Side-chain substitutions in a minibinder against an Endozoicomonas HPt domain-containing protein

The site on this HPt domain-containing protein from Endozoicomonas poses a problem of mixed chemistry. Its helices display aliphatic and aromatic side chains beside charged groups and exposed glycines, so a binder must cover nonpolar surface while accommodating polar neighbours. All structures and effects described here come from computation, not experiment.

Target sequence: MDNLEKYDQMLAEIRRDFLNKLEVISDKMKMLYEDPSLCFTDSQAFSEMKTIAHNLHGSAGTFGFKPISEAATPLDRLLTDLEQGYQGMSVDEQNLKRIRAMLSELIVSVDESLTRDDG

Starting 93-residue minibinder: GKEEREERVKEKAFDGLEYISKMVKENGDDFDAGEAYLFKKVRPLYAVLVDMFSDDKEFLEELLSKIENDEALRKFFGEDLLEKVREKLKKLN

Predicted complex (target, then binder):
């Protein structure tokens, strides 16, 4: 097998494994979207949302899914600030609206990648 | 053709370094197990790139320079990749 074929196989495997992970992540995000206020009252829900946003922010672009990484970045930043207890980052209706909108955009970008079989 | 594809592969390799550097600076080694697994697969991909372009002095010199001068990339790839690139460059000189 020449090196270009080996590269293509390795890259395809990485992307396929990431797409399989995205299917599970999409389901989890949709469950969280049903009541995103749980991120303020349920430590497991917060941790799950934060882990999803953080991992997609950090890794989706590396695997060729730049729109996902870009959609995850603002959510990851907001949840990181909330976790660290920075002043001005509190449970309120405006932050809940932001989380809902950011999560919705992230869900859309993930589902578009899954639908296109990217492709 | 094959030559056109190889040029796109080189371009994506350097784009990939940019994303890896950002990721390491922001996260360090703090990935969940599934993410760490996928990221570890990227390391050997770059070893294959070095073999693929082992006769391309310009590519190898740029790759070496980008990694050597970026502490995050040095941390991610370790010395093994750098040594491989240096050995390939020695054979070209």
């Amino acid at each position: 097998m020449d090196n270009l074929e080996k590269y293509d196989q390795m890259l395809a495997e990485i992307r396929r494994d990431f797409l399989n992970k995205l299917e599970v992540i999409s389901d989890k995000m949709k469950m969280l979207y049903e009541d995103p206020s749980l991120c303020f009252t349920d430590s497991q829900a917060f941790s799950e949302m934060k882990t999803i946003a953080h991992n997609l922010h950090g890794s989706a672009g590396t695997f060729g899914f730049k729109p996902i990484s870009e959609a995850a970045t603002p959510l990851d930043r907001l949840l990181t600030d909330l976790e660290q207890g920075y002043q001005g980052m509190s449970v309120d209706e405006q932050n809940l609206k932001r989380i809902r909108a950011m999560l919705s955009e992230l869900i859309v970008s993930v589902d578009e990648s899954l639908t296109r079989d990217d492709g | 053709g094959k030559e056109e594809r190889e040029e796109r592969v080189k371009e994506k390799a350097f784009d990939g370094l940019e994303y890896i550097s950002k990721m390491v600076k922001e996260n360090g080694d703090d990935f969940d197990a599934g993410e760490a697994y996928l990221f570890k697969k990227v390391r050997p991909l770059y070893a294959v790139l070095v073999d693929m372009f082992s006769d391309d002095k310009e590519f190898l010199e740029e790759l070496l320079s980008k990694i050597e001068n970026d502490e995050a990339l040095r941390k991610f790839f370790g010395e093994d990749l750098l040594e491989k690139v240096r050995e390939k460059l020695k054979k070209l000189n």

Initially, binder helix 2 lies along target Y7, M10, I14 and F63, while helix 1 reaches from target L4 to the stretch between H54 and K66. Each round substitutes binder residues in the incumbent, the best design so far.

In round 1, L45Q in helix 2 is predicted to weaken binding. Leucine rests against target Y7 and M10, whereas glutamine keeps only Y7. A polar amide probably suits this nonpolar patch less well, and leucine stays.

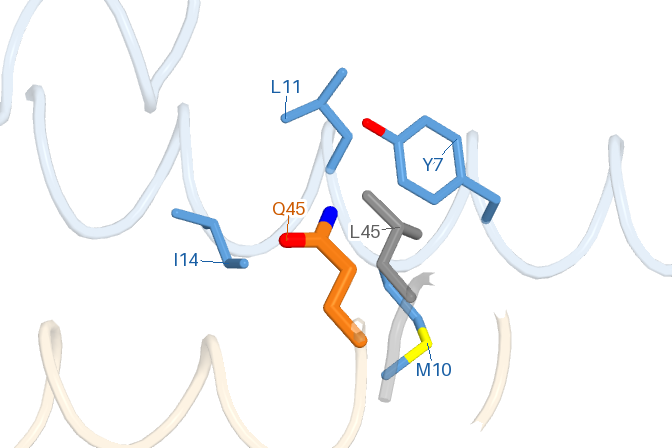
L45Q beside target Y7, M10, L11 and I14, with the old side chain gray, the new one orange and target residues blue. Dashes in these pictures mark polar contacts in a single prediction; a bond that most other predictions lack is treated as absent in the text.

When K41A is introduced into helix 2 in round 2, the modelled complex is far weaker. Lysine forms salt bridges with target E13 and D17 and lies against I14. Alanine offers neither the charge nor the reach, which may explain why the variant cannot be placed reliably on the target.

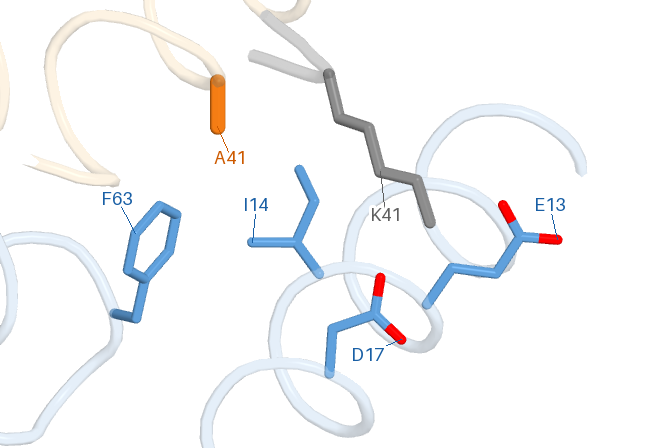
K41A with target E13, I14, D17 and F63.

For K12P, in round 3, predicted affinity is improved. Neither residue at this helix 1 position touches the target consistently. Elsewhere, binder E6 and V48 gain contact with target L4 and N3, respectively, while binder M23 leaves target G58. The contacts do not readily explain the benefit, which may be indirect. K12P is carried forward.

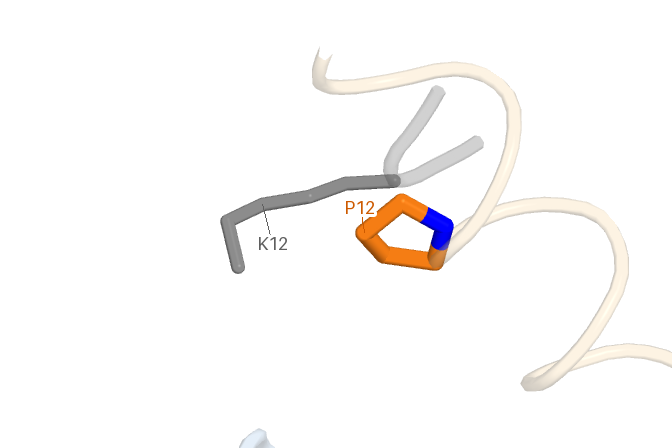
K12P, with no target residue near enough to be drawn.

Round 4 tests Y19D in helix 1, and its computed effect is to weaken binding. Tyrosine covers target G61, T62 and S69. With aspartate, the binder shifts, leaving this residue against target M10 and near the like-charged E13. Lost ring packing and charge repulsion are both plausible costs.

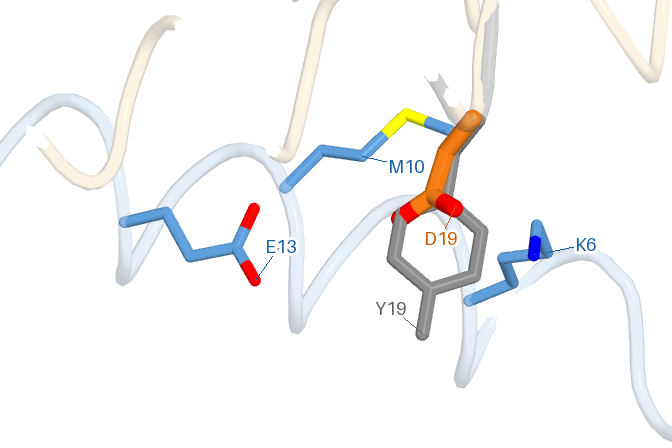
Y19D with target K6, M10 and E13, the old binder superposed on the new pose.

With E35D/L45F/M52I in round 5, all in helix 2, the predicted complex is far weaker. Binder residue 35 loses a marginal contact with target K21, binder F45 exchanges target L11 for I14 and F63, and binder I52 exchanges target L4 for K6 while adding a backbone hydrogen bond to N3. The binder moves, and its K2 loses a salt bridge to target D2. The new shapes may fit poorly, but no single substitution can be blamed.

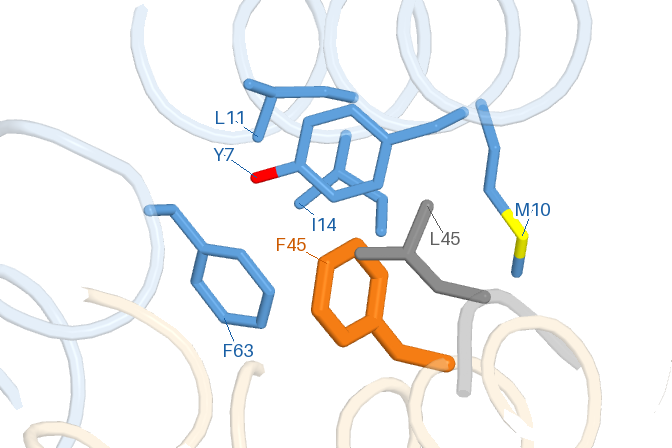
L45F with target Y7, M10, L11, I14 and F63.

For E6M/E35S/L45F, in round 6, expected affinity is compromised. Binder M6 in helix 1 preserves contact with target L4, binder S35 only grazes target N55, and binder F45 adds target I14 to leucine's partners. However, binder L38 loses target D17 and F18, and binder F39 loses target S59. The larger ring may disturb packing along helix 2, although its effect is not isolated.

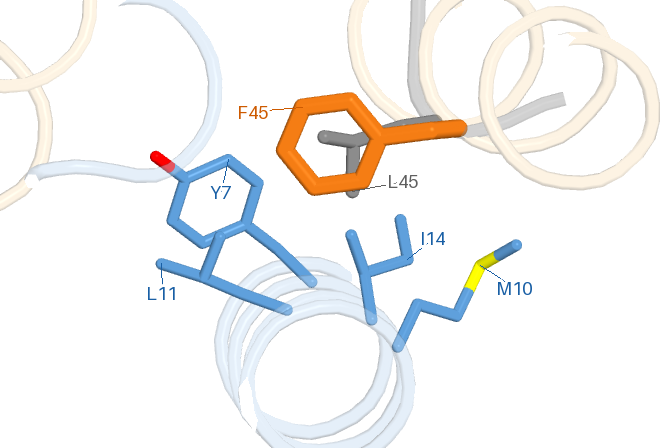
L45F with target Y7, M10, L11 and I14.

In round 7, E26L/E35D is predicted to weaken binding greatly. In the incumbent, E26 of helix 1 touches target H54 and sits near the like-charged D76, while binder E35 brushes target K21 and N55. Removing a possible repulsion might seem helpful, yet the variant has no dependable binding geometry, so the cause remains unresolved.

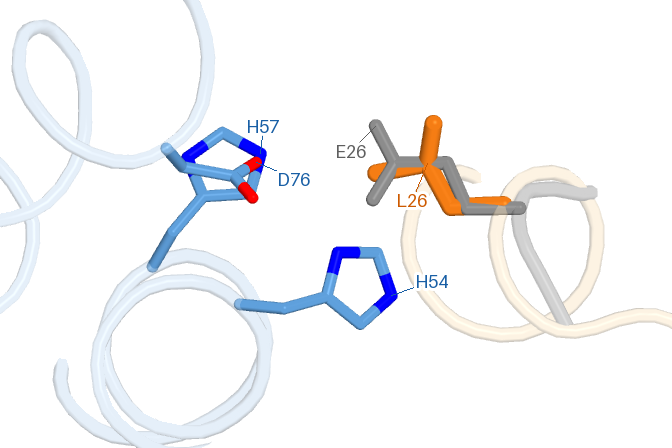
E26L with target H54, H57 and D76, the variant superposed on the earlier pose.

When D51P enters helix 2 in round 8, the computed complex is far weaker. Proline keeps the backbone hydrogen bond to target N3 and adds packing there, but binder Y19, L38 and F39 lose target T62, D17 and S59, respectively. Proline lacks an amide hydrogen and may distort this interface helix, with consequences at a distance.

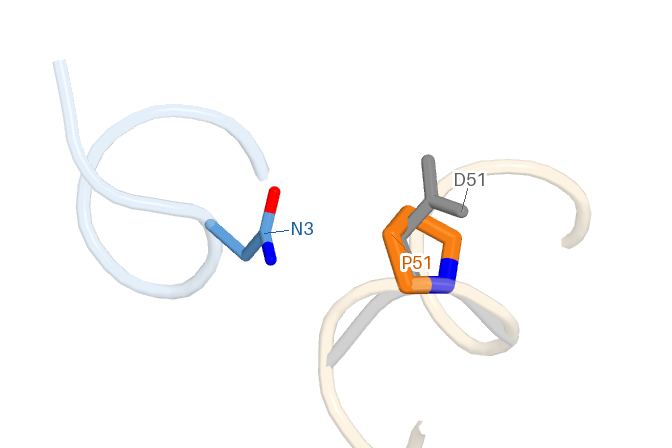
D51P with target N3.

For D15E, in round 9, predicted affinity is essentially unaltered. Aspartate in helix 1 forms a salt bridge with target K66, whereas glutamate finds no lasting partner. This ion pair therefore seems to contribute little, and the incumbent keeps D15.

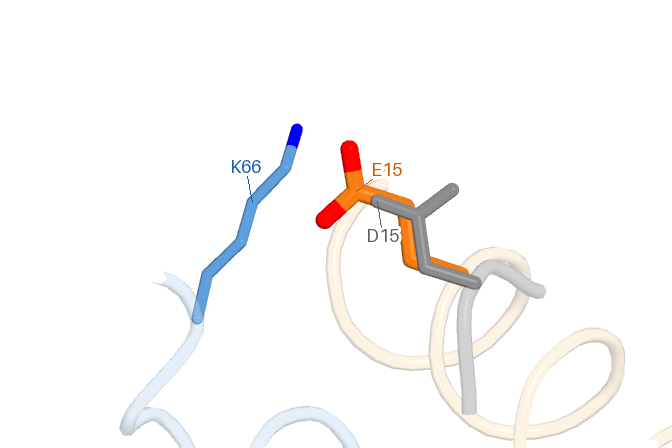
D15E with target K66.

Round 10 places V42P in helix 2, and its modelled effect is to weaken binding. Both residues touch target F63, but the binder repositions and its L38 loses target D17. Proline probably perturbs the helix even though the local contact survives.

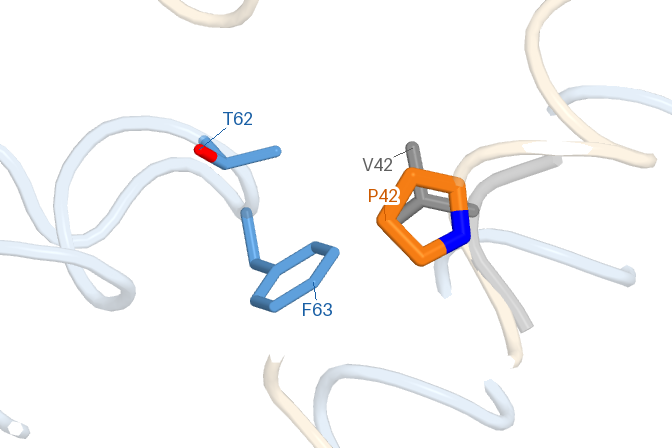
V42P with target T62 and F63.

When P44E is introduced in round 11, the predicted complex is tighter. Proline in helix 2 sits against target M10, which glutamate only skims. Meanwhile, binder M23 gains target G58 and S59, and loop residue D32 of the binder pairs with target K21, although binder Y19 loses target T62. Removing proline may let a more regular helix seat the interface better. P44E joins K12P in the incumbent.

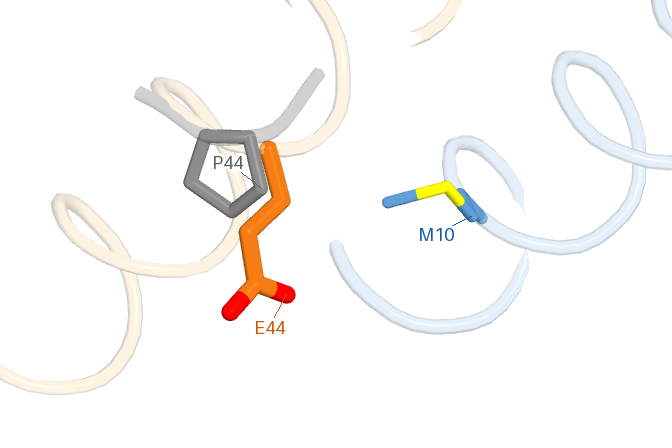
P44E with target M10.

For Y19D/A47D/M52A, in round 12, computed affinity is improved. Binder D19 keeps target G61 and replaces tyrosine's packing against K66 with a salt bridge. In binder helix 2, position 47 has no stable contact before or after, while A52 retains target N3 and L4 but releases Y7. Binder V9 and F53 now reach target L4, perhaps using room left by methionine. Y19D alone is unfavourable in round 4, so its effect may depend on context or be outweighed by its companions. All three substitutions are kept.

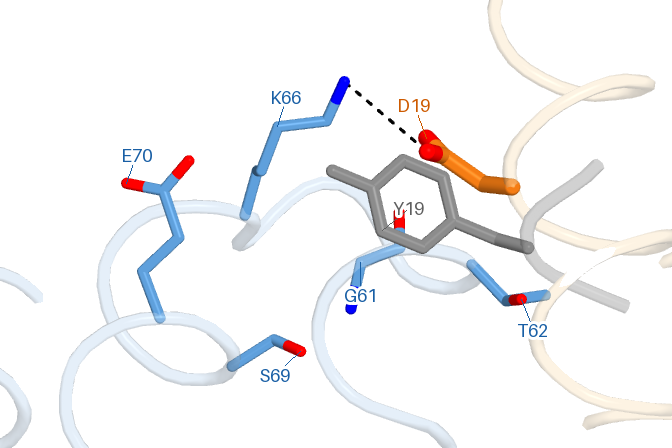
Y19D with target G61, T62, K66, S69 and E70.

In round 13, K41R is predicted to leave binding much as it is. Arginine preserves the salt bridges to target E13 and D17 and the contact with I14, adding some packing against E13. Together with the alanine result, this suggests that a long, positive side chain is what matters. Lysine remains.

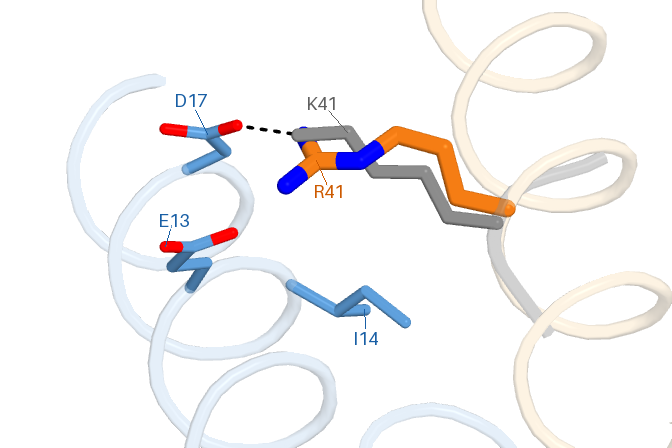
K41R with target E13, I14 and D17.

With E26L/F39S in round 14, the modelled complex is tighter. Binder E26 hydrogen-bonds to target H57, whereas leucine spreads across H54, H57 and G58 and makes a backbone hydrogen bond to H54. In helix 2, binder S39 largely gives up phenylalanine's packing against target S59 and F63. Binder D19 and I20 gain backbone hydrogen bonds to target T62, though binder E35 loses target N55. The smaller serine may let helix 1 settle closer. E26L fares very differently in round 7, with another partner and background, so the credit belongs to the pair, and both are carried forward.

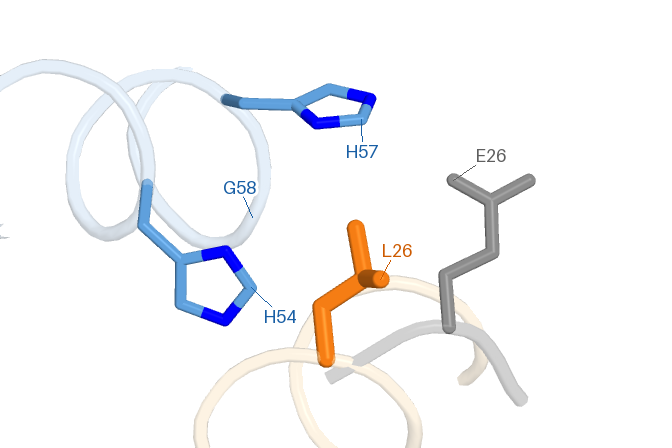
E26L with target H54, H57 and G58.

For L45N, in round 15, expected affinity is severely compromised. Leucine now nestles among target Y7, M10, L11 and I14, and with asparagine no credible arrangement of the complex emerges. As with glutamine, an amide appears to be a poor replacement for hydrocarbon here.

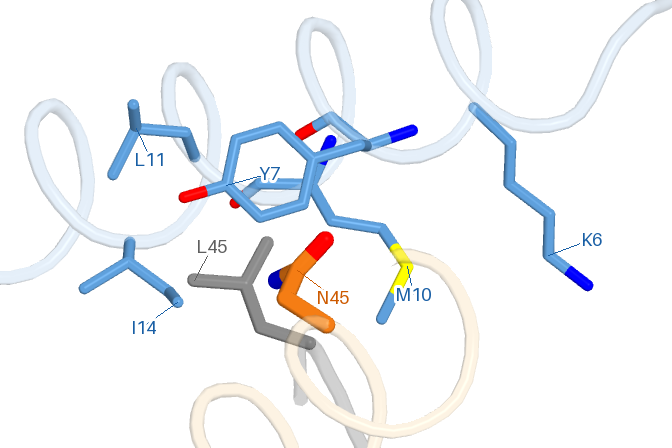
L45N with target K6, Y7, M10, L11 and I14, the variant superposed on the earlier pose.

In round 16, V42Y is predicted to weaken binding. Tyrosine keeps valine's contacts with target I14, T62 and F63 and adds a hydrogen bond to the T62 backbone. However, binder I20, K22 and L26 lose packing against target T62, H57 and H54, respectively. The bulky ring may crowd helix 1 away, and valine stays.

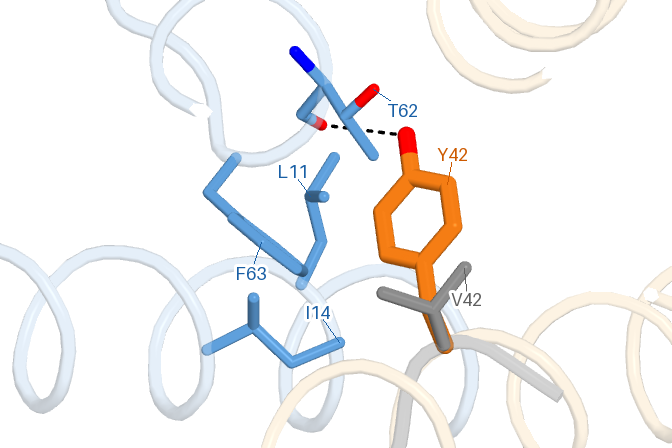
V42Y with target L11, I14, T62 and F63.

The best design is the incumbent from round 14, which carries K12P/Y19D/E26L/F39S/P44E/A47D/M52A. Its interface is modelled with confidence, and it is predicted to bind far better than the starting design.

Final sequence: GKEEREERVKEPAFDGLEDISKMVKLNGDDFDAGEAYLSKKVRELYDVLVDAFSDDKEFLEELLSKIENDEALRKFFGEDLLEKVREKLKKLN

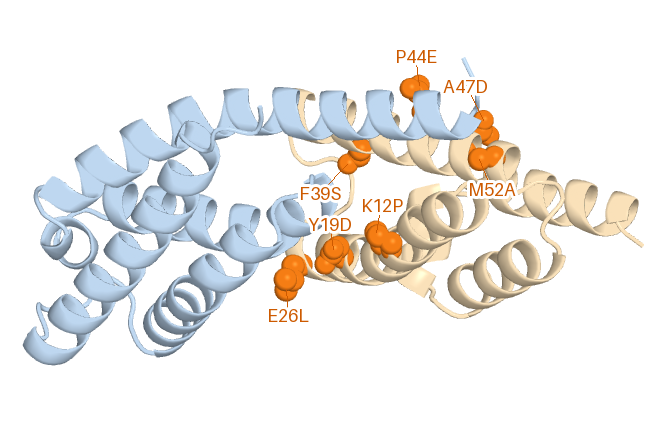
The whole final complex, with the target pale blue, the binder pale orange and side chains that differ from the start as orange spheres.

The predictions favour a binder whose helix 2 presents moderately sized aliphatic side chains: L45 against target Y7, M10, L11 and I14, and V42 against target I14, T62 and F63, flanked by binder L38 and V48. They also favour lysine or arginine at binder position 41, opposite target E13 and D17. On helix 1, the preferred design lays nonpolar M23 and L26 around target G58 and pairs binder D19 with target K66, although D19, L26 and the small residues at binder positions 39 and 52 are supported only in combination.

The predictions disfavour amides at binder position 45, alanine at 41, tyrosine at 42 and proline at 42, 44 or 51, even though proline helps at position 12, away from the interface. Every combination containing L45F or E35D also fares worse, but neither is tested alone. Throughout, an added local contact is a poor guide to predicted affinity unless both helices stay well seated.